# Changing an antibody Fv against a Streptomyces cupin

A glutamate on a target loop stands out in this site, because it forms a salt bridge with the antibody's framework, outside the usual binding loops. The target is an (S)-ureidoglycine aminohydrolase cupin domain-containing protein from Streptomyces, possibly just one domain of it.

Target sequence: MGQVHFLVQKEGGLMGGLWRTDPQIGAEIPYNVTGSDTFHVLQGEAELETPDGQKIDLIAGGIYSFPDGFSATWRTRSPFVKFFVIA

Starting Fv: VH: QVQLVQSGAEVKKPGASVKVSCKASGYTFLFHPVHWVRQAPGQGLEWMGYINIFFNKAKYAQNFQDRVTMTRDTSISTAYMELSRLRSDDTAVYYCARTDFFPQNDYIQYWGQGTTVTVSS VL: DIVMSQSPSSLSASVGDRVTITCKSSQSRKPSKSYKLYMAWYQQKPGKSPKLLIYWGKRRESGVPDRFSGSGSGTDFTLTISSLQPEDFATYYCQQYSSRSTFGQGTKLEIK

A model of the two together, with the target as the first chain:
């Protein structure tokens, strides 16, 4: 979980905003994508671990995109901020 | 404050359909999926499905897949569940329910008051 | 769909007792370490809508007393009430939501 601030929202189109969390709130949370989720990491580090055990590092400066139906465990390693677009 | 207010009790005959409404207030309707859960008299909770309001896309429990339709009207912040080809064992209280937005969790934080549907000949 | 087997189906206990309610998933594949994140517990009193107690296997919802705790690993999950209060006599349900959601059959907790 964390705090969300929406910047763009359009029914039937896309939704975008800022999400912030930290290791106390977001230490281990479920990550499930409906539609698509594309985000730019503005601050901090996190990881995704798929059910198969594949790990994906999410680091500041990176841009990541995940398709409809993607499922993983999200683990926040530091104070974390991303700009996301869901479509 | 979050509220989910459902339509009133219904009495139906076998073979008919019922459409239950769920009006949301106190939050941004577009951002939170709506689930439907029913409870037959003296029985446990049975999940029927959900609708993602933003995408207008539903996912149904397997045993309801061919009889249930979930829709919404964002202009009046209202979700709908329609169950067709009713049988007497569809007699239950039907709840609408709202989950948390992000990271798209399906545990239920808020429940409507329930709508009693009675199916009898 | 996954079946959630909840036990016992009913339980009589006294105020002050410690009770444990168990829920087991029929998960047909080896569950991931994170499967616990898709488990929740609810309390329901007669004539009322259910109330969330525990989510992500062990996180308490706001306002839920700390005598309620959730735990589990693999496909086995428990709800523990460490010292029963009069207001805790109710029916309890587990839920998994890792895919399509399913509820356990319920455990009715009655006063002895």
């Amino acid at each position: 979980m964390g705090q969300v601030h929406f910047l763009v929202q359009k029914e039937g189109g896309l939704m975008g905003g800022l999400w912030r969390t930290d290791p106390q709130i977001g230490a281990e949370i479920p990550y499930n994508v409906t539609g698509s989720d594309t985000f730019h990491v503005l601050q901090g580090e996190a990881e995704l671990e798929t059910p198969d055990g594949q790990k994906i590092d999410l680091i500041a400066g990176g841009i990541y995109s995940f398709p409809d139906g993607f499922s993983a465990t999200w683990r926040t390693r530091s104070p974390f901020v991303k700009f996301f677009v869901i479509a | 404050q979050v509220q989910l207010v459902q339509s009133g009790a219904e009495v139906k005959k076998p073979g008919a359909s019922v459409k239950v409404s769920c009006k949301a207030s106190g939050y941004t309707f577009l951002f939170h999926p709506v689930h439907w859960v029913r409870q037959a008299p003296g029985q446990g909770l049975e999940w029927m499905g959900y609708i993602n309001i933003f995408f207008n896309k539903a996912k149904y429990a397997q045993n309801f897949q061919d009889r249930v339709t979930m829709t919404r009207d964002t202009s009046i912040s209202t979700a709908y569940m329609e169950l067709s080809r009713l049988r007497s064992d569809d007699t239950a209280v039907y709840y609408c329910a709202r989950t948390d937005f992000f990271p798209q969790n399906d545990y239920i934080q808020y429940w409507g008051q329930g709508t009693t549907v009675t199916v009898s000949s | 769909d996954i079946v959630m087997s909840q036990s016992p189906s009913s339980l009589s206990a006294s105020v002050g007792d410690r009770v444990t309610i168990t829920c087991k998933s029929s998960q047909s594949r080896k569950p991931s370490k994170s499967y616990k994140l898709y488990m929740a517990w609810y309390q329901q009193k007669p004539g009322k809508s259910p109330k969330l107690l525990i989510y992500w296997g062990k996180r308490r919802e706001s306002g839920v007393p700390d005598r309620f705790s959730g735990s589990g690993s693999g496909t086995d999950f428990t709800l523990t009430i460490s010292s029963l209060q009069p207001e805790d006599f109710a029916t309890y349900y587990c839920q998994q939501y890792s895919s399509r959601s399913t509820f356990g059959q319920g455990t009715k907790l009655e006063i002895k």

Binder residues are marked HC (heavy chain) or LC (light chain) and numbered sequentially along each chain, without an antibody numbering scheme. Every structure and effect here is computed rather than measured. Each variant is made from and compared with the baseline, the best design so far.

## LC Y to F at position 35

Problem: Predict the effect of this change on complex formation.

Solution: Complex formation is predicted to be favoured. This CDR-L1 residue makes no steady target contact with or without its hydroxyl. Elsewhere, LC R59 gains a hydrogen bond to the backbone of target Q24, while HC F54 loses target K10 and LC S34 loses target T73. These contacts do not clearly explain the gain, which may be indirect. The change is carried forward into the baseline.

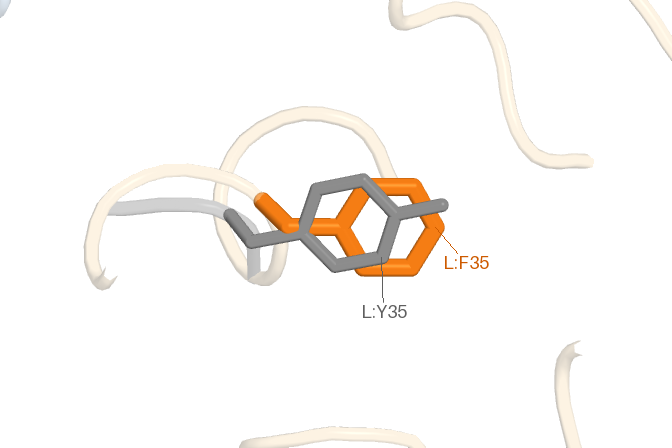
LC Y to F at position 35, with the old side chain gray, the new one orange, and no target residue (blue in close-ups) near enough to draw. Here and below, any dashes link polar atoms that lie close in one sampled model; a bond that most other predictions lack is treated as absent in the text.

## HC F to L at position 54

Problem: Does this change make the Fv less effective at binding the target?

Solution: Yes, it is predicted to be far less effective. HC F54, in CDR-H2, rests against target L14 and M15, whereas the leucine variant cannot be placed reliably on the target. Leucine is also hydrophobic, so the patch probably needs the broad, flat face of a ring. The baseline stays.

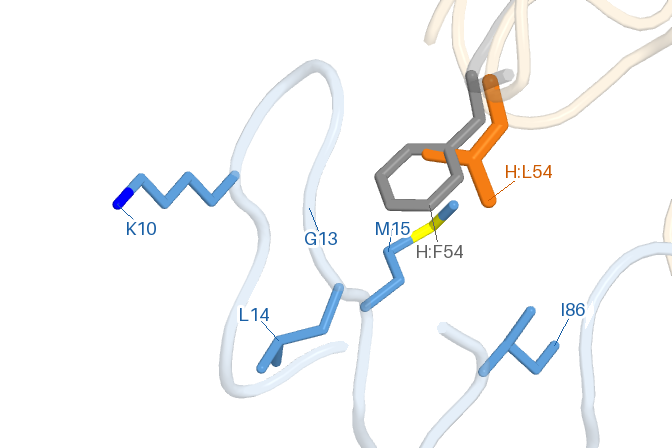
HC F to L at position 54, with target K10, G13, L14, M15 and I86.

## HC N to L at position 52

Problem: Would ordering this variant give you a better binder than the baseline?

Solution: No, a much worse binder is expected. HC N52, in CDR-H2, only grazes target T34, yet with leucine no dependable complex emerges. So faint a contact does not explain the loss, though the polar amide may help shape the loop that carries HC F54 and F55. Asparagine is kept.

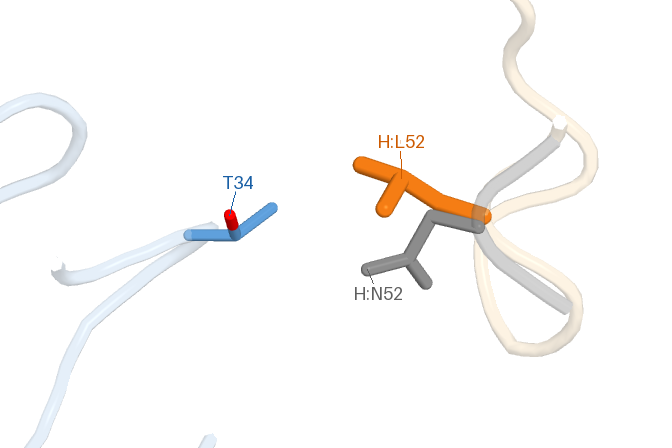
HC N to L at position 52, overlaid on the baseline's pose beside target T34.

## HC F to Y at position 55

Problem: Does this change help or hurt?

Solution: It is predicted to hurt badly. HC F55, in CDR-H2, nestles against target T34, G35, I86 and A87. With tyrosine, the Fv's placement becomes uncertain. The only addition is a hydroxyl, which suggests that this niche lacks either the room or a polar partner for it. The change is dropped.

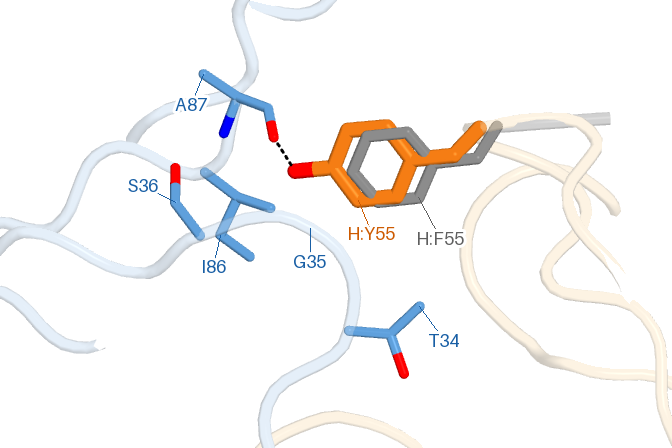
HC F to Y at position 55, with target T34, G35, S36, I86 and A87.

## LC K to N at position 36

Problem: Does binding to the target go down after this change?

Solution: No, predicted binding stays about level. LC K36, in CDR-L1, merely brushes target E28, and asparagine makes no lasting contact, so the opposite charges seem to contribute little. The hydrogen bond from LC R59 to target Q24 also disappears without evident cost. The baseline keeps lysine.

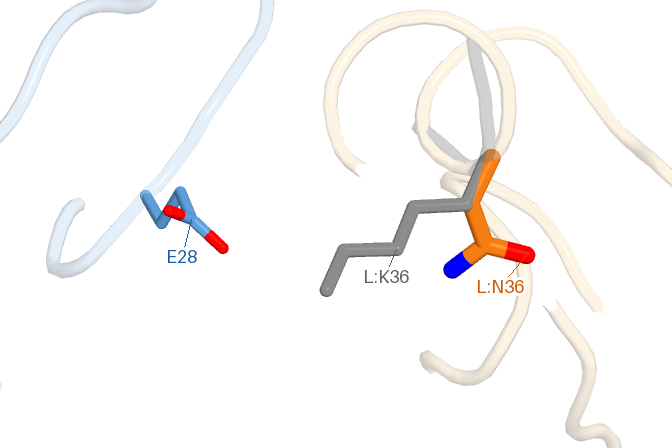
LC K to N at position 36, with target E28.

## HC F to L at position 55

Problem: Your budget covers only variants that improve binding. Does this one qualify?

Solution: It doesn't; computed binding falls sharply. Leucine keeps the contacts with target T34 and A87 but loses G35 and I86. HC N52 now leans on target T34 and HC F54 reaches target G13 and I86, while LC R59 loses its bond to target Q24. Together with the tyrosine result, this suggests a niche closely matched to phenylalanine, which stays in the baseline.

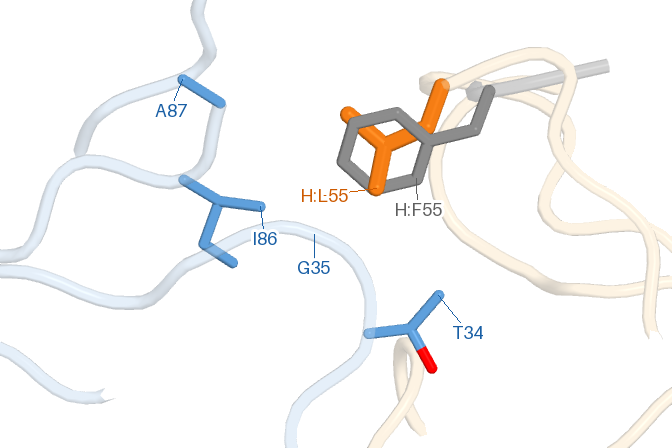
HC F to L at position 55, with target T34, G35, I86 and A87.

## HC P to A at position 103

Problem: Predict how this change affects complex formation.

Solution: Complex formation is predicted to be strongly disfavoured. HC P103, in CDR-H3, sits against target Y31, and the alanine variant finds no convincing bound arrangement. Proline both fits well against aromatic rings and restricts the backbone, so either role may be missed. Proline is retained.

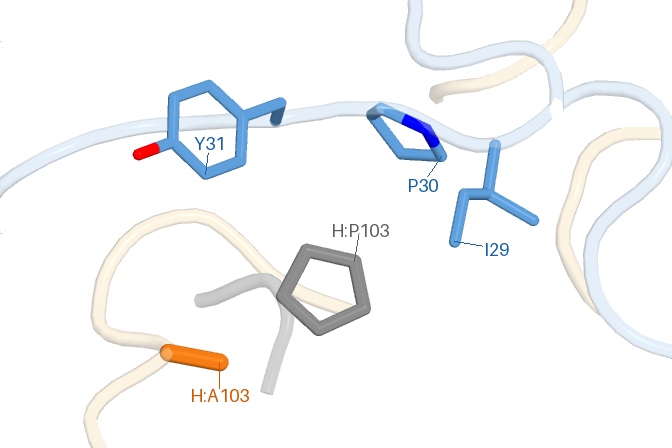
HC P to A at position 103, overlaid on the baseline's pose with target I29, P30 and Y31.

## LC W to I at position 56

Problem: Does this change leave the Fv less effective at binding?

Solution: Yes, far less effective, according to the prediction. LC W56, in CDR-L2, covers target I29 and P30, whereas isoleucine only skims target I25, E28 and I29. LC L37 also loses target E28, and LC Y38 loses its hydrogen bond to target N32. New contacts from HC F102, LC S34 and LC K36 to target D37, P51 and E28, respectively, do not compensate. The wide indole probably spans a surface that a small branched side chain cannot. The baseline stands.

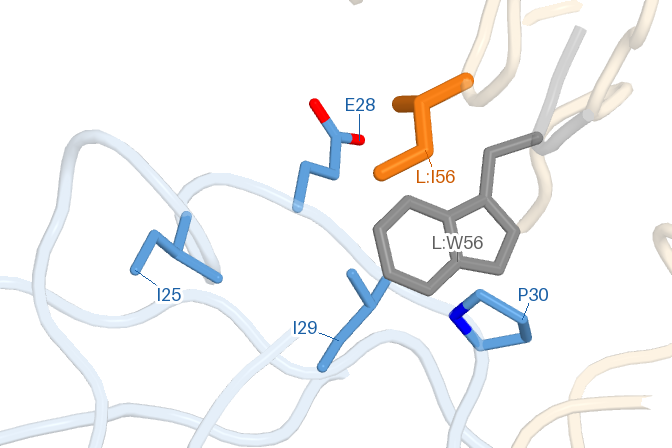
LC W to I at position 56, with target I25, E28, I29 and P30.

## HC T to P at position 28

Problem: Would ordering this variant get you a better binder?

Solution: No, a roughly equivalent binder is expected. HC T28, in CDR-H1, lies just within reach of target Q9, while proline settles against target F6. The new nonpolar contact brings no clear benefit, perhaps because this position is peripheral to the interface. The change is not carried forward.

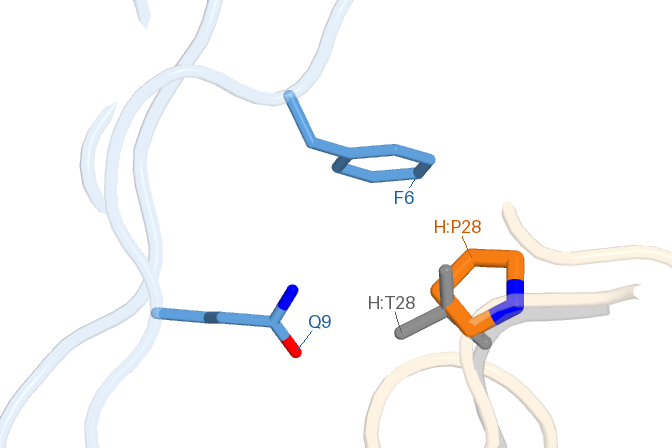
HC T to P at position 28, with target F6 and Q9.

## HC F to S at position 54

Problem: Does serine here help or hurt?

Solution: It hurts modelled binding severely. The ring that lies on target L14 and M15 is gone, and no trustworthy pose remains. Small, polar serine is presumably unable to cover these hydrophobic side chains. The baseline is unchanged.

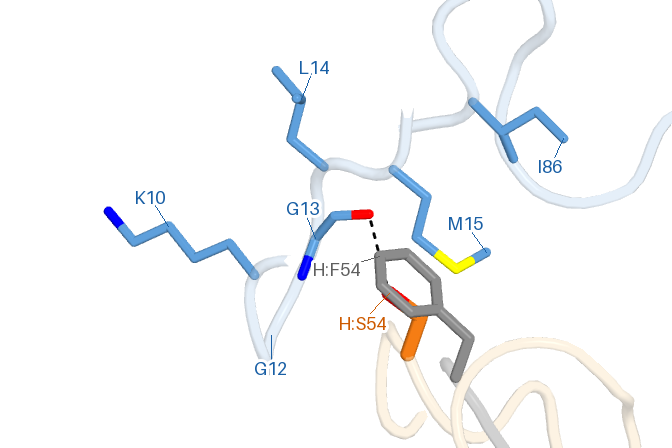
HC F to S at position 54, with target K10, G12, G13, L14, M15 and I86.

## HC F to M at position 54

Problem: Does binding go down with methionine here?

Solution: Yes, predicted binding goes down steeply. Once more, a pose with HC F54 on target L14 and M15 gives way to an uncertain one. Methionine is sizeable and nonpolar but flexible. Since leucine and serine also fare badly, the rigid aromatic shape seems to matter beyond hydrophobicity alone. Phenylalanine stays.

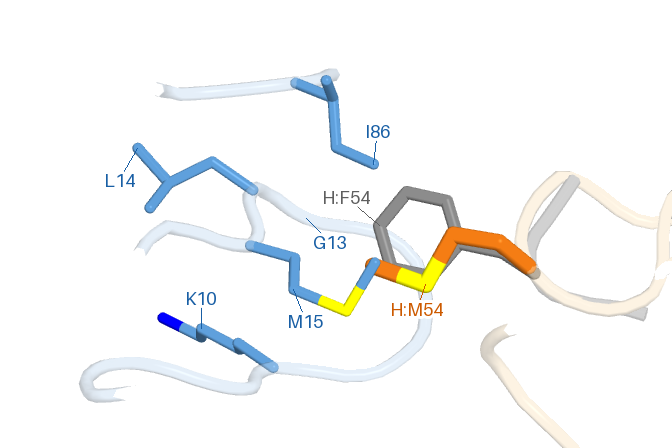
HC F to M at position 54, with target K10, G13, L14, M15 and I86.

## HC F to V at position 102

Problem: You can afford only variants that improve binding. Does this one qualify?

Solution: It doesn't; binding is predicted to go down. HC F102, in CDR-H3, reaches target W19 and K82, while valine makes only glancing contact with target M1. LC R59 also loses its bond to target Q24. Valine is probably too short to fill the space the ring occupies, and it is not adopted.

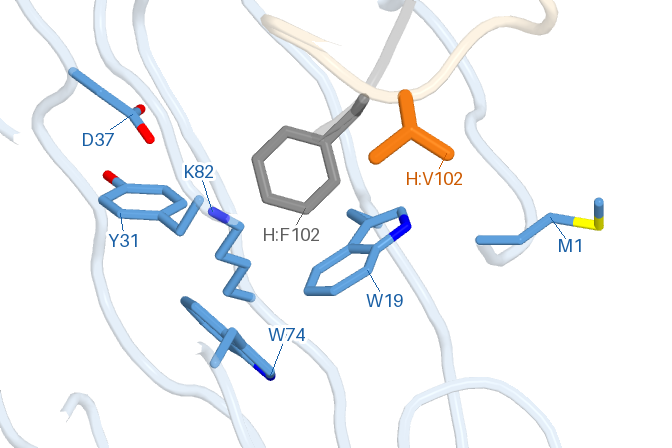
HC F to V at position 102, with target M1, W19, Y31, D37, W74 and K82.

## HC F to D at position 102

Problem: Predict what aspartate here does to complex formation.

Solution: Complex formation is predicted to be heavily disfavoured. Where phenylalanine meets target W19 and K82, aspartate yields no well-defined complex. It fares worse than valine, plausibly because it both removes the ring and puts a charge in partly aromatic surroundings near target D37. The baseline holds.

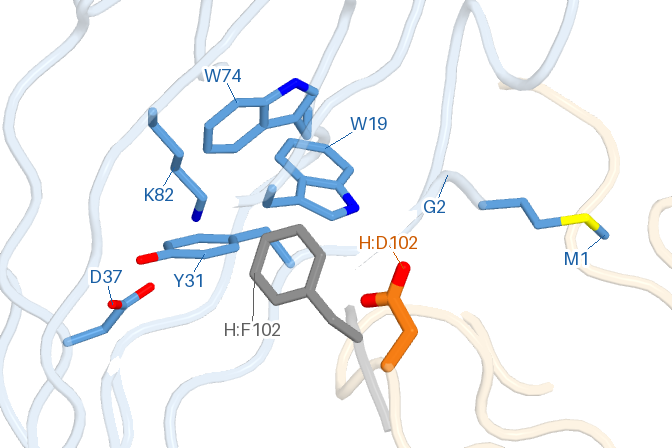
HC F to D at position 102, with target M1, G2, W19, Y31, D37, W74 and K82.

## LC Y to F at position 38

Problem: Does this change render the Fv less effective at binding?

Solution: Yes, it is modelled as less effective. LC Y38, in CDR-L1, lies against target P30 and N32 and hydrogen bonds to the latter. Phenylalanine instead meets target E28, I29 and P30 as the pose shifts. HC F54 gains target G13, HC F102 gains target F84 and LC S32 bonds to target E49, while LC L37 loses target E28. The hydroxyl likely helps hold the light chain in register. Tyrosine is kept.

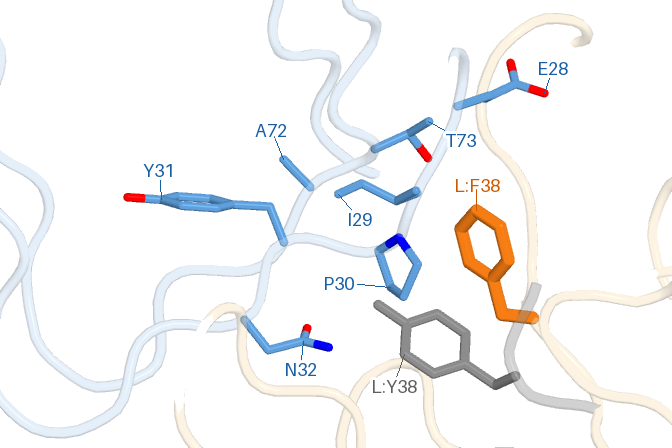
LC Y to F at position 38, with target E28, I29, P30, Y31, N32, A72 and T73.

## HC F to R at position 31

Problem: Would ordering this variant give you a better binder than you have now?

Solution: Yes, a better binder is predicted. HC F31, in CDR-H1, touches target F6, Q9 and M15. Arginine keeps target F6, gives up M15 and forms a hydrogen bond to Q9. Its long stem and polar tip may suit a spot where an aromatic ring adjoins an amide. Elsewhere, HC F102 gains target F84, which may also contribute, and LC R59 loses its bond to target Q24. The change joins the baseline.

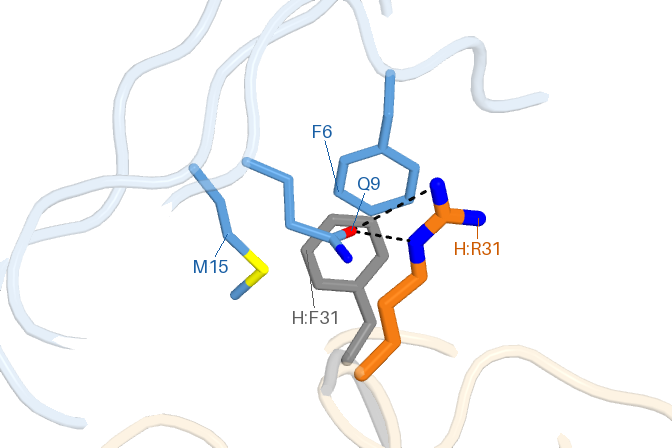
HC F to R at position 31, with target F6, Q9 and M15.

## The resulting design

The best design carries LC Y to F at position 35 and HC F to R at position 31. It is predicted to be far better than the start, and its interface is modelled with confidence.

Final Fv: VH: QVQLVQSGAEVKKPGASVKVSCKASGYTFLRHPVHWVRQAPGQGLEWMGYINIFFNKAKYAQNFQDRVTMTRDTSISTAYMELSRLRSDDTAVYYCARTDFFPQNDYIQYWGQGTTVTVSS VL: DIVMSQSPSSLSASVGDRVTITCKSSQSRKPSKSFKLYMAWYQQKPGKSPKLLIYWGKRRESGVPDRFSGSGSGTDFTLTISSLQPEDFATYYCQQYSSRSTFGQGTKLEIK

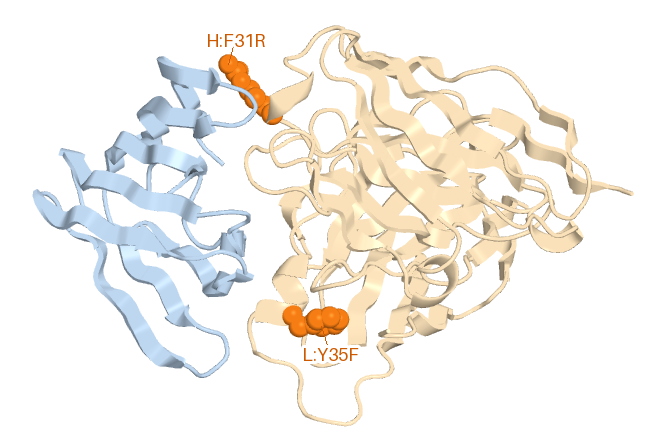
The whole final complex, with the target pale blue, the binder pale orange and the side chains that differ from the start as orange spheres.

## What this target wants

The predictions favour aromatic side chains on the target's nonpolar patches: HC F54 on target L14 and M15, HC F55 by target G35 and I86, and LC W56 over target I29 and P30. In CDR-H3 they favour HC P103 and HC F102, although the latter's target partners move from W19 and K82 to F6, F84 and I86 in the final model.

Beside the target's amides, they favour hydrogen-bonding partners: HC R31 for target Q9 and LC Y38 for target N32. Phenylalanine is preferred to tyrosine at LC position 35, for unclear reasons. The salt bridge from HC R72 to target E11 appears in both the starting and final models, but no variant tests it.

The predictions argue against replacing the rings at HC 54, 55 and 102 or LC 56 with non-aromatic side chains, even hydrophobic ones. They also disfavour a hydroxyl at HC 55, a negative charge at HC 102, alanine in place of HC P103 and leucine in place of HC N52.